A minibinder for a MepB family protein, mutant by mutant

The target was a MepB family protein from Bacteroidota, and the stretch used may be only one domain of it. Its sequence was: MNDHLKIIKEEVYERCNLYLTGYQKELESKEYDACTFQLNELKIIFRSSKITPKKIGQFVTFWKRNGNGPIEPFEESDAFDFFVVNVRTEINMGQFVFPKSILVKNGIVSTSKKEGKRAIRVYPSWDQPTNTTAMRTQKWQLDYFFKVNKDVDYEKVKQLYCGN

The site mixed two characters. Lys50, Lys55, Arg65, Lys117, Arg118 and Arg121 made much of it positively charged, with Glu28 and Glu31 as an acidic patch at one edge. Between the charges lay greasy or aromatic surface: Phe59, Trp63, Ile71 and Tyr123.

The binder was a 78-residue helical minibinder, and it met the target mainly through its first two helices. The starting sequence was: QQQSLAELRAELQELFRQEEEVQEELKKSGGNSKNLKKKIISIEDQIEDVLEQIDLLEDDDDDDSDSFHHHHHHHHHQ

This is the structural model for those sequences.
């Protein structure tokens, strides 16, 4: 388990009665810390994003492989509850908690009618994109975002994962 | 020197074809070839690099700061 996920587990999840089990590190997409786990009974697909110096926001891959098949976008019928993206800079850390439904709505997860995406860009609260498309994307993404600092909003964390 | 979005998308499709070929070869070898597994990982790394390059360029079509003569979502204005 990478060090940043360990910090989130100990300082955020456990304080919200979210207990991490069933951790499986992926052999592929290692640059993005690809893994799966459960928080209580919630099925999590996890990635860490990376900074790309030429463009505001952070880049993260989000694809699967079925057996020996090619890489594919995730599908609406796949058994997961959330796509969770850890984001950080030298001085900031945060997490996006994307339920499958919002990923379907935004064309990231495949449906029978439309192929999803194999990668996305995320815009944490400390980034200020100036492109109109990026600003619209950040607006909906921030509904699913919390900062990891001394003053974590534990009520928002519980609301995101537990649906209150 | 920098590839266009169309060139990157064509490269992505070629990498998908290459991956499919190596996956089929691995299947025929019984799934145990260390060299073929390494080749798949190398192709995946290239795919992820191309996806990143495409992402860096994707906003060009929706740039609202275009030239003076154009005002729309794919706007060009001064």
């Amino acid at each position: 388990m990478n060090d940043h996920l360990k910090i989130i587990k100990e300082e955020v999840y456990e304080r919200c009665n979210l207990y991490l089990t069933g951790y499986q590190k992926e052999l592929e997409s290692k640059e993005y810390d690809a893994c799966t786990f459960q928080l209580n009974e919630l099925k999590i697909i996890f990635r860490s994003s990376k900074i790309t110096p030429k463009k505001i926001g952070q880049f993260v891959t989000f694809w699967k492989r079925n057996g020996n098949g090619p890489i594919e976008p995730f599908e609406e019928s796949d058994a997961f509850d959330f796509f969770v993206v850890n984001v950080r800079t030298e001085i900031n850390m945060g997490q996006f908690v994307f339920p499958k439904s919002i990923l379907v709505k935004n064309g990231i997860v495949s449906t029978s009618k439309k192929e999803g995406k194999r990668a996305i860009r995320v815009y944490p609260s400390w980034d200020q994109p100036t492109n109109t498309t990026a600003m619209r994307t950040q607006k909906w993404q921030l509904d699913y975002f919390f900062k990891v600092n001394k003053d974590v909003d534990y009520e928002k964390v519980k609301q995101l994962y537990c649906g209150n | 020197q920098q590839q266009s979005l169309a060139e990157l998308r064509a490269e992505l499709q070629e990498l998908f074809r290459q991956e499919e070929e190596v996956q089929e070869e691995l299947k025929k070898s019984g799934g145990n070839s260390k060299n073929l597994k390494k080749k798949i990982i190398s192709i995946e790394d290239q795919i992820e690099d191309v996806l990143e390059q495409i992402d860096l360029l994707e906003d060009d079509d929706d740039d609202d700061s275009d030239s003076f003569h154009h005002h729309h979502h794919h706007h060009h204005h001064q």

Everything here was computed and nothing was measured: each effect came from comparing how a structure prediction model scored the interfaces. Each mutant was built on the current lead, which at first was the starting design.

1. The first mutant carried three swaps: Glu19→Thr on helix 1, and Asp55→Met and Glu58→Gln on helix 2. Once these were in the sequence, affinity was predicted to be much lower, and the lead stayed. In the lead, Glu19 formed a salt bridge with target Arg65, and Asp55 formed one with target Arg121 while lying against Phe59. Glu58 only grazed Lys55. The mutant's pose was too uncertain to read new contacts from. A likely reason is that three acids were lost in front of a basic surface, though the swaps can't be separated.

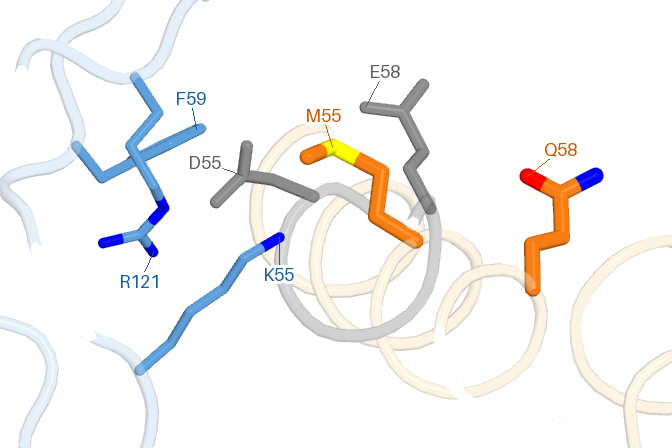
Asp55→Met and Glu58→Gln, laid onto the earlier design's pose, near target Lys55, Phe59 and Arg121; old side chains are gray, new ones orange and target residues blue. These views use one predicted model apiece and draw its polar contacts as dashes; the text follows the consensus of the predictions, so the two can differ.

2. Next came Glu44→Gln and Asp59→Ser, both on helix 2. With these swaps, the binder was predicted to grip the target worse, so the lead was kept. Glu44 had paired with target Arg65 and rested on Trp63 and Glu28, despite sharing Glu28's negative charge. Gln44 kept only Glu28. Residue 59 had no steady contact before or after. Glutamine is neutral, so losing the Arg65 salt bridge may explain the drop, although the whole pose also moved.

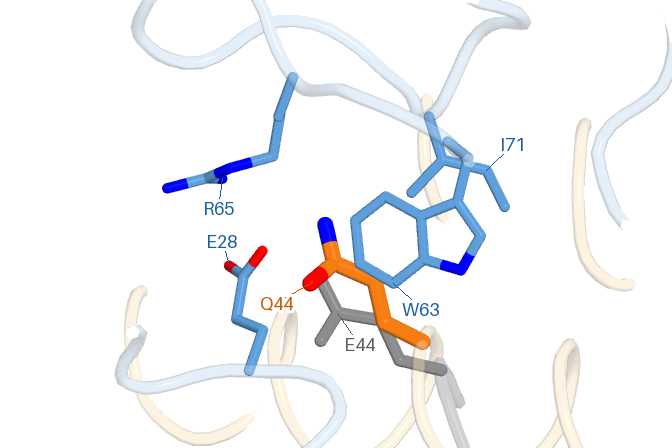
Glu44→Gln near target Glu28, Trp63, Arg65 and Ile71.

3. This mutant paired Ile47→Val with Asp55→Tyr, again on helix 2. Where the two were made, predicted affinity slipped badly, and the lead held. Ile47 had sat against target Ile71, and Asp55 had its salt bridge to Arg121. No trustworthy pose emerged for the replacements. Tyrosine is bulky and uncharged, so it could not have replaced that salt bridge, which may be part of the story.

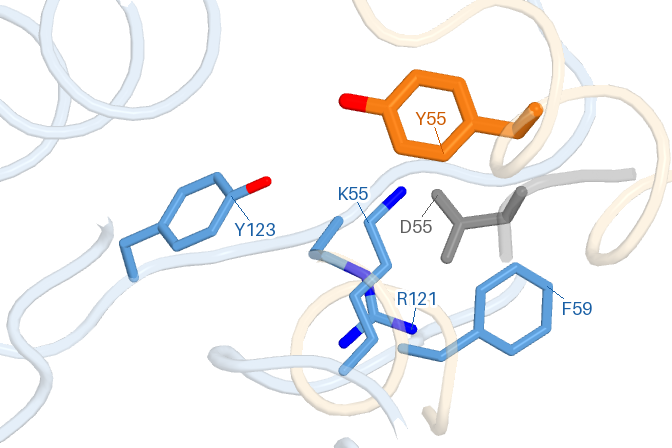
Asp55→Tyr, laid onto the earlier design's pose, near target Lys55, Phe59, Arg121 and Tyr123.

4. Three swaps came together here: Phe16→Gln on helix 1, Leu56→Phe on helix 2 and Asp62→Gln on helix 3. Once they were in the sequence, affinity was expected to be far lower, and the lead did not change. Phe16 had covered target Ile71 and Arg118; Gln16 touched Pro70 and Ile71, and its side chain hydrogen-bonded to the backbone of Ile71. Phe56 moved from Thr52 and Lys55 to Lys54 and Lys55. Asp62 gave up a faint touch on Thr133. Glutamine offers less greasy surface than phenylalanine, which may have cost something, but the pose shifted and the blame stays shared.

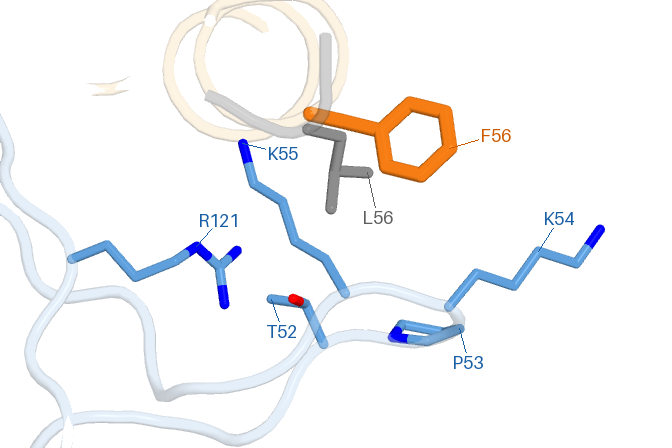
Leu56→Phe near target Thr52, Pro53, Lys54, Lys55 and Arg121.

5. Glu48→Val and Leu51→Lys on helix 2 were joined by Asp63→Trp on helix 3. With them, the binder was modelled as gripping the target much worse, and the lead stayed put. Glu48 had been busy, hydrogen-bonding to target Ser29, Thr61 and Trp63 even with Glu31's like charge nearby. Leu51 had lain on Ala119, while Asp63 touched nothing steadily. The mutant gave no dependable pose. Valine cannot hydrogen-bond through its side chain, so that network was probably lost.

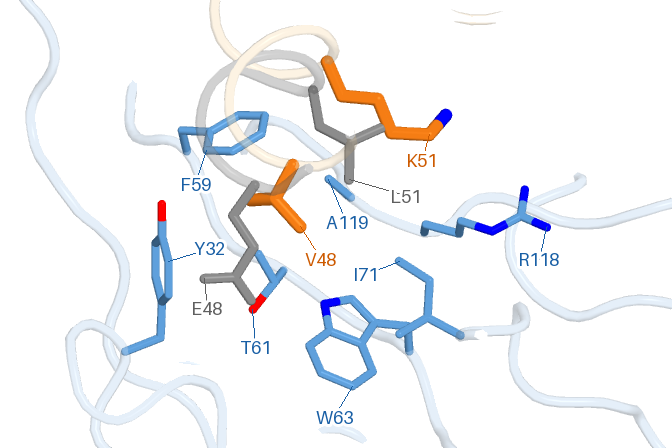
Glu48→Val and Leu51→Lys near target Tyr32, Phe59, Thr61, Trp63, Ile71, Arg118 and Ala119.

6. The next mutant had Ile40→Lys and Asp59→Trp, both on helix 2. Where these were made, predicted affinity slipped, and the lead was retained. Yet both swaps gained contacts: Lys40 formed a salt bridge with target Glu28, where Ile40 had only brushed Glu28 and Arg65, and Trp59 settled on Thr133. Meanwhile the pose shifted and Ile47 came away from Ile71. That loss may have mattered, but the contacts don't really account for the result.

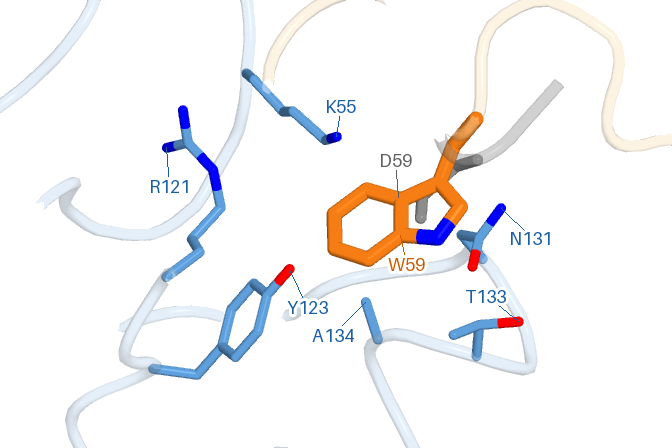
Asp59→Trp near target Lys55, Arg121, Tyr123, Asn131, Thr133 and Ala134.

7. Gly31→Asn, in the loop between helices 1 and 2, was combined with Asp55→Ser on helix 2. Once both were in the sequence, affinity was predicted to be higher, and this mutant became the current lead. Asn31 touched nothing, as Gly31 had. Ser55 still lay against target Phe59 and Arg121, but without the salt bridge to Arg121 or the backbone hydrogen bond to Lys55. As the pose moved, Glu48 picked up a salt bridge with Lys50 and a hydrogen bond to Tyr32, and Phe16 reached Pro70. Those gains may have outweighed the lost charge pair; which swap prompted them is unclear.

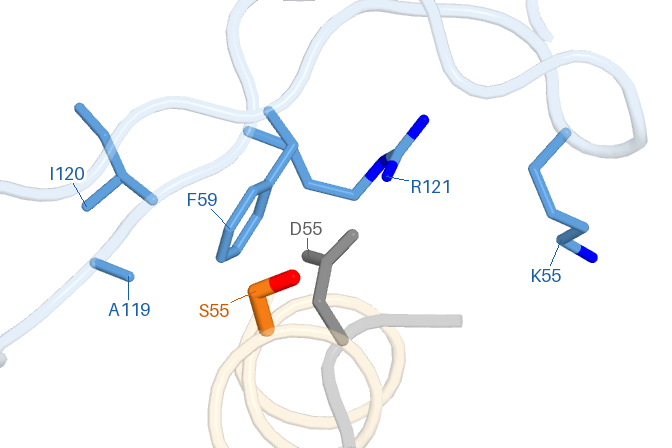
Asp55→Ser near target Lys55, Phe59, Ala119, Ile120 and Arg121.

8. On the new lead, Glu52→Tyr on helix 2 was tried with Asp63→Gln and Asp64→Gly on helix 3. With these, the binder was predicted to grip the target far worse, so the lead stood. Tyr52 kept target Phe59 and added Thr52, and neither helix 3 position had a steady contact before or after. Elsewhere, Glu48 lost its salt bridge with Lys50, and Phe16 and Glu20 left Pro70. Tyrosine's bulk may have pushed the pose aside, but that is only an inference.

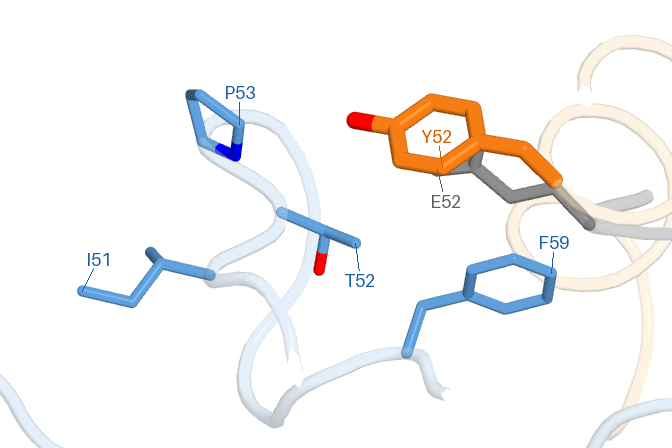
Glu52→Tyr near target Ile51, Thr52, Pro53 and Phe59.

9. Phe16→Trp and Glu19→Met on helix 1 went in with Glu48→Lys on helix 2. Where all three were made, predicted affinity fell steeply, and the lead remained. Phe16 had been covering Pro70, Ile71 and Arg118, Glu19 was paired with Arg65, and Glu48 with Lys50. No firm pose came back. Lys48 would put a positive charge where the lead had a negative one facing Lys50, a plausible source of repulsion.

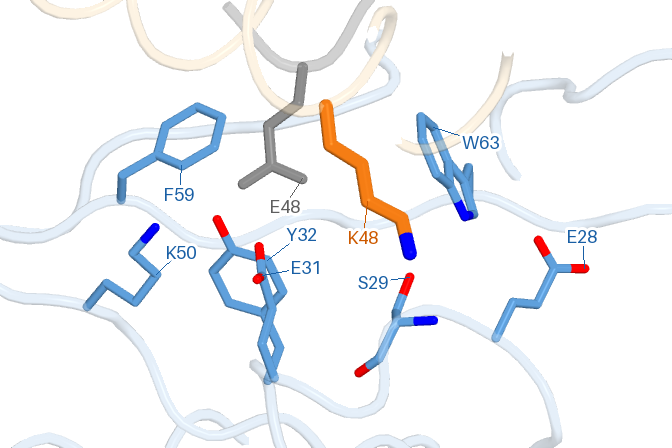
Glu48→Lys near target Glu28, Ser29, Glu31, Tyr32, Lys50, Phe59 and Trp63.

10. Here Leu12→Phe on helix 1 met Glu48→Ile on helix 2. Once they were in the sequence, affinity was predicted to be much lower, and the lead was unchanged. Phe12 gained a firmer hold on target Arg118, but Phe16 lost that same residue. Ile48 rested on Thr61 and Trp63, giving up Tyr32 and the salt bridge to Lys50. Isoleucine has no charge to offer Lys50, which probably hurt, though Leu12→Phe may share the blame.

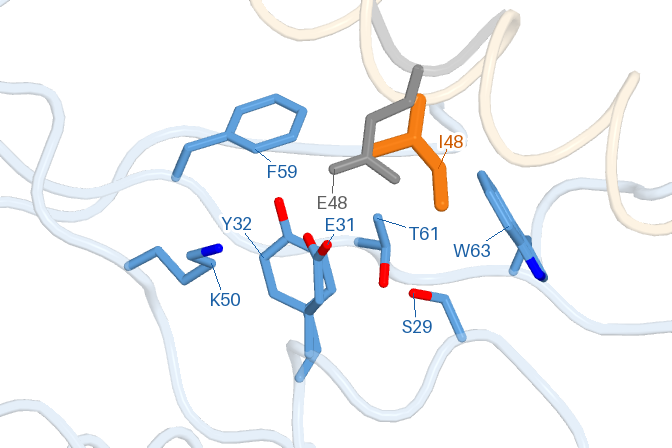
Glu48→Ile near target Ser29, Glu31, Tyr32, Lys50, Phe59, Thr61 and Trp63.

11. This mutant changed three helix 2 positions: Glu44→Arg, Leu56→Glu and Asp59→Glu. With them, the binder was predicted to grip the target better, and it became the current lead. Arg44 swapped partners, now pairing with target Glu28 while sitting near the like charge of Arg65. Glu56 stayed on Lys55 and Arg121, as Leu56 had. Glu59 exchanged a hydrogen bond to Tyr123 for one to Thr137, and also lay against Arg121 and Tyr123. Asp61 gained Asn131 and Thr132. Acids beside Lys55 and Arg121 make sense by charge, but the three swaps share the credit.

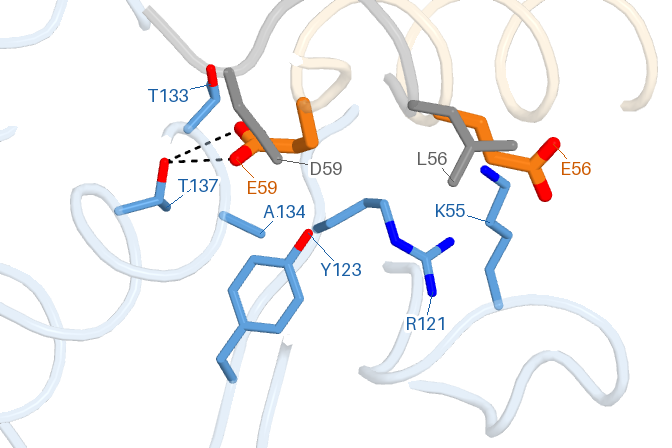
Asp59→Glu and Leu56→Glu near target Lys55, Arg121, Tyr123, Thr133, Ala134 and Thr137.

12. Gln23→Val on helix 1 was combined with Ile41→Ala and Glu59→Asp on helix 2. Where these were made, predicted affinity slipped a long way, and the lead was kept. Val23 still lay on target Asn68, and residue 41 touched nothing either way. Asp59 merely grazed Asn131 and Thr133, losing Arg121, Tyr123 and Thr137. Aspartate is shorter than glutamate, which may explain the lost reach, though the pose shifted too.

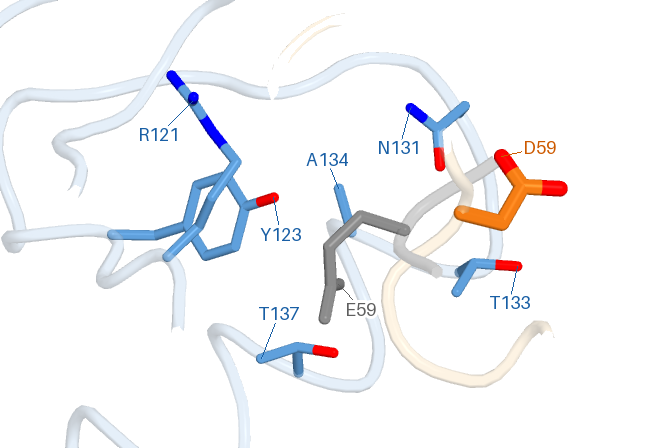
Glu59→Asp near target Arg121, Tyr123, Asn131, Thr133, Ala134 and Thr137.

13. Gln23→Val returned, this time with Ser29→Ala at the end of helix 1 and Lys34→Glu on helix 2. Once these were in the sequence, affinity was expected to be lower, so the lead held. Val23 moved from target Asn68 to Gly69 and Pro70; positions 29 and 34 made no steady contact. In the shifted pose, Glu19 traded its Arg65 salt bridge for a side-chain hydrogen bond to the backbone of Ile71. Losing that charge pair may have contributed.

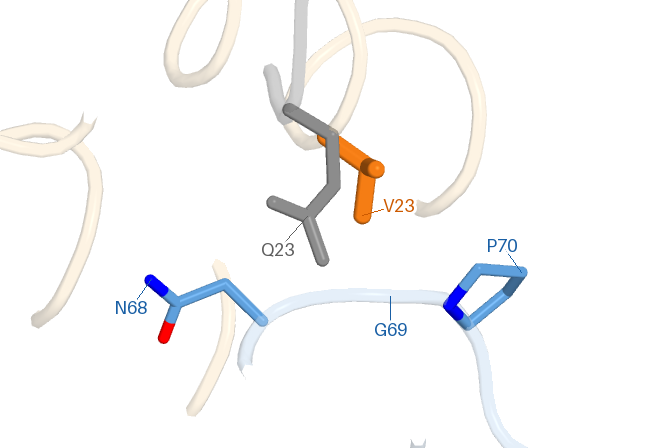
Gln23→Val, with the old binder laid onto the new pose, near target Asn68, Gly69 and Pro70.

14. Arg44→Ala on helix 2 came with Asp66→Ser in a loop and His69→Lys on helix 4. With these, the binder was predicted to grip the target worse, and the lead stayed. Ala44 rested on Trp63 but could not form Arg44's salt bridge with Glu28. Ser66 and Lys69 only skimmed Lys117 and Glu115. Phe16 also let go of Pro70 and Ile71. The missing charge at 44 is a reasonable suspect.

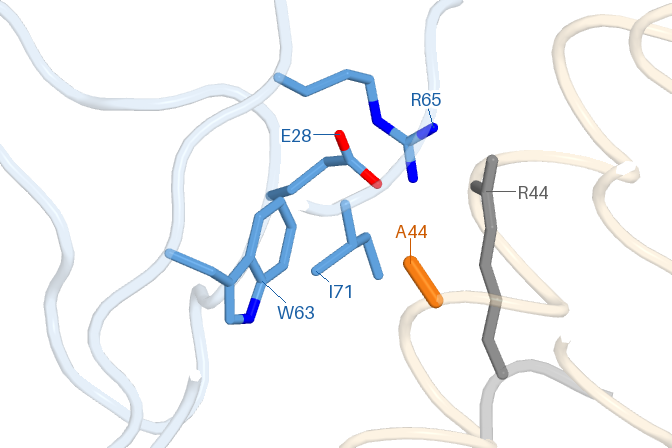
Arg44→Ala near target Glu28, Trp63, Arg65 and Ile71.

15. The same Asp66→Ser and His69→Lys were then joined by Glu20→Asn on helix 1. Where these were made, predicted affinity was preserved, and with no gain the lead was not replaced. Glu20 had lain on target Pro70, and Asn20 had no steady contact; neither did the other two positions. That packing was apparently dispensable. The result also shifts suspicion for the previous mutant towards Arg44→Ala, unless Glu20→Asn masked a cost.

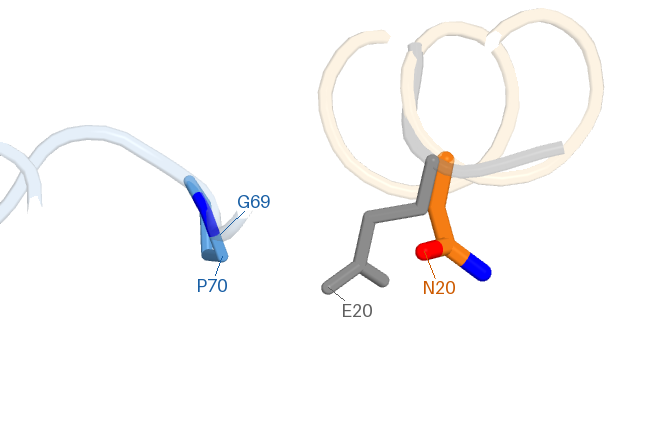
Glu20→Asn near target Gly69 and Pro70.

16. Glu52→Met on helix 2 was made with Asp66→Ser. Once both were in the sequence, affinity was predicted to be lower, and the lead stood. Met52 kept Phe59 and added Thr52, but lost Glu52's salt bridge with Lys50. Phe16 also left Pro70 and Arg118. Methionine carries no charge, so the lost pairing is a fair explanation, especially as Asp66→Ser had just appeared in a neutral mutant.

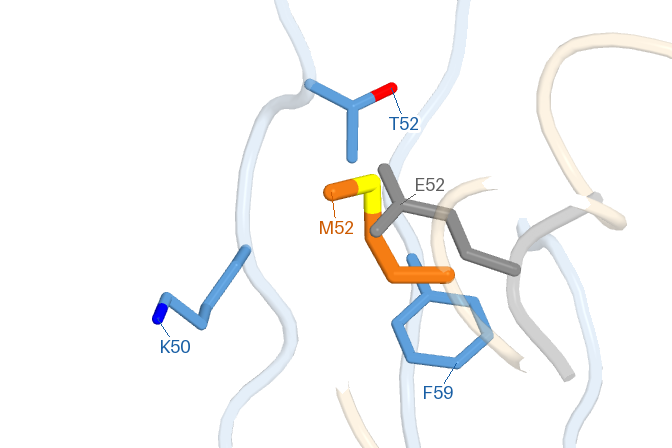
Glu52→Met near target Lys50, Thr52 and Phe59.

The best design overall was therefore the mutant from paragraph 11, predicted to bind far better than the start. It carried Gly31→Asn, Glu44→Arg, Asp55→Ser, Leu56→Glu and Asp59→Glu: QQQSLAELRAELQELFRQEEEVQEELKKSGNNSKNLKKKIISIRDQIEDVLEQISELEEDDDDDSDSFHHHHHHHHHQ

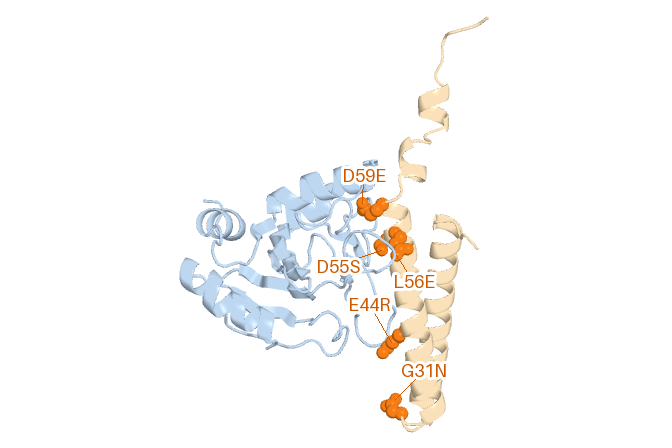
The whole final complex, with the target pale blue, the binder pale orange, and the side chains that differ from the start shown as orange spheres.

What did this target want from a binder? The predictions favored acids facing its basic patches. Glu48 and Glu52 served Lys50, and every replacement tried at either position scored worse, always in company. Glu19 paired with Arg65, and both mutants that replaced it fell far. Glu56 and Glu59 suited the Lys55 and Arg121 region; at 59, serine, tryptophan and the shorter aspartate all appeared in weaker mutants. Position 44 favored arginine, facing Glu28, over alanine.

Phe16 was best left as a greasy aromatic over Pro70, Ile71 and Arg118, since glutamine and even tryptophan came with large losses. Position 55 favored small, polar serine over methionine or tyrosine, while position 20 looked tolerant. The things to avoid were stripping acids from the Lys50 side and putting bulk at 55. Most swaps travelled together, so these are leanings from predictions, not proven rules.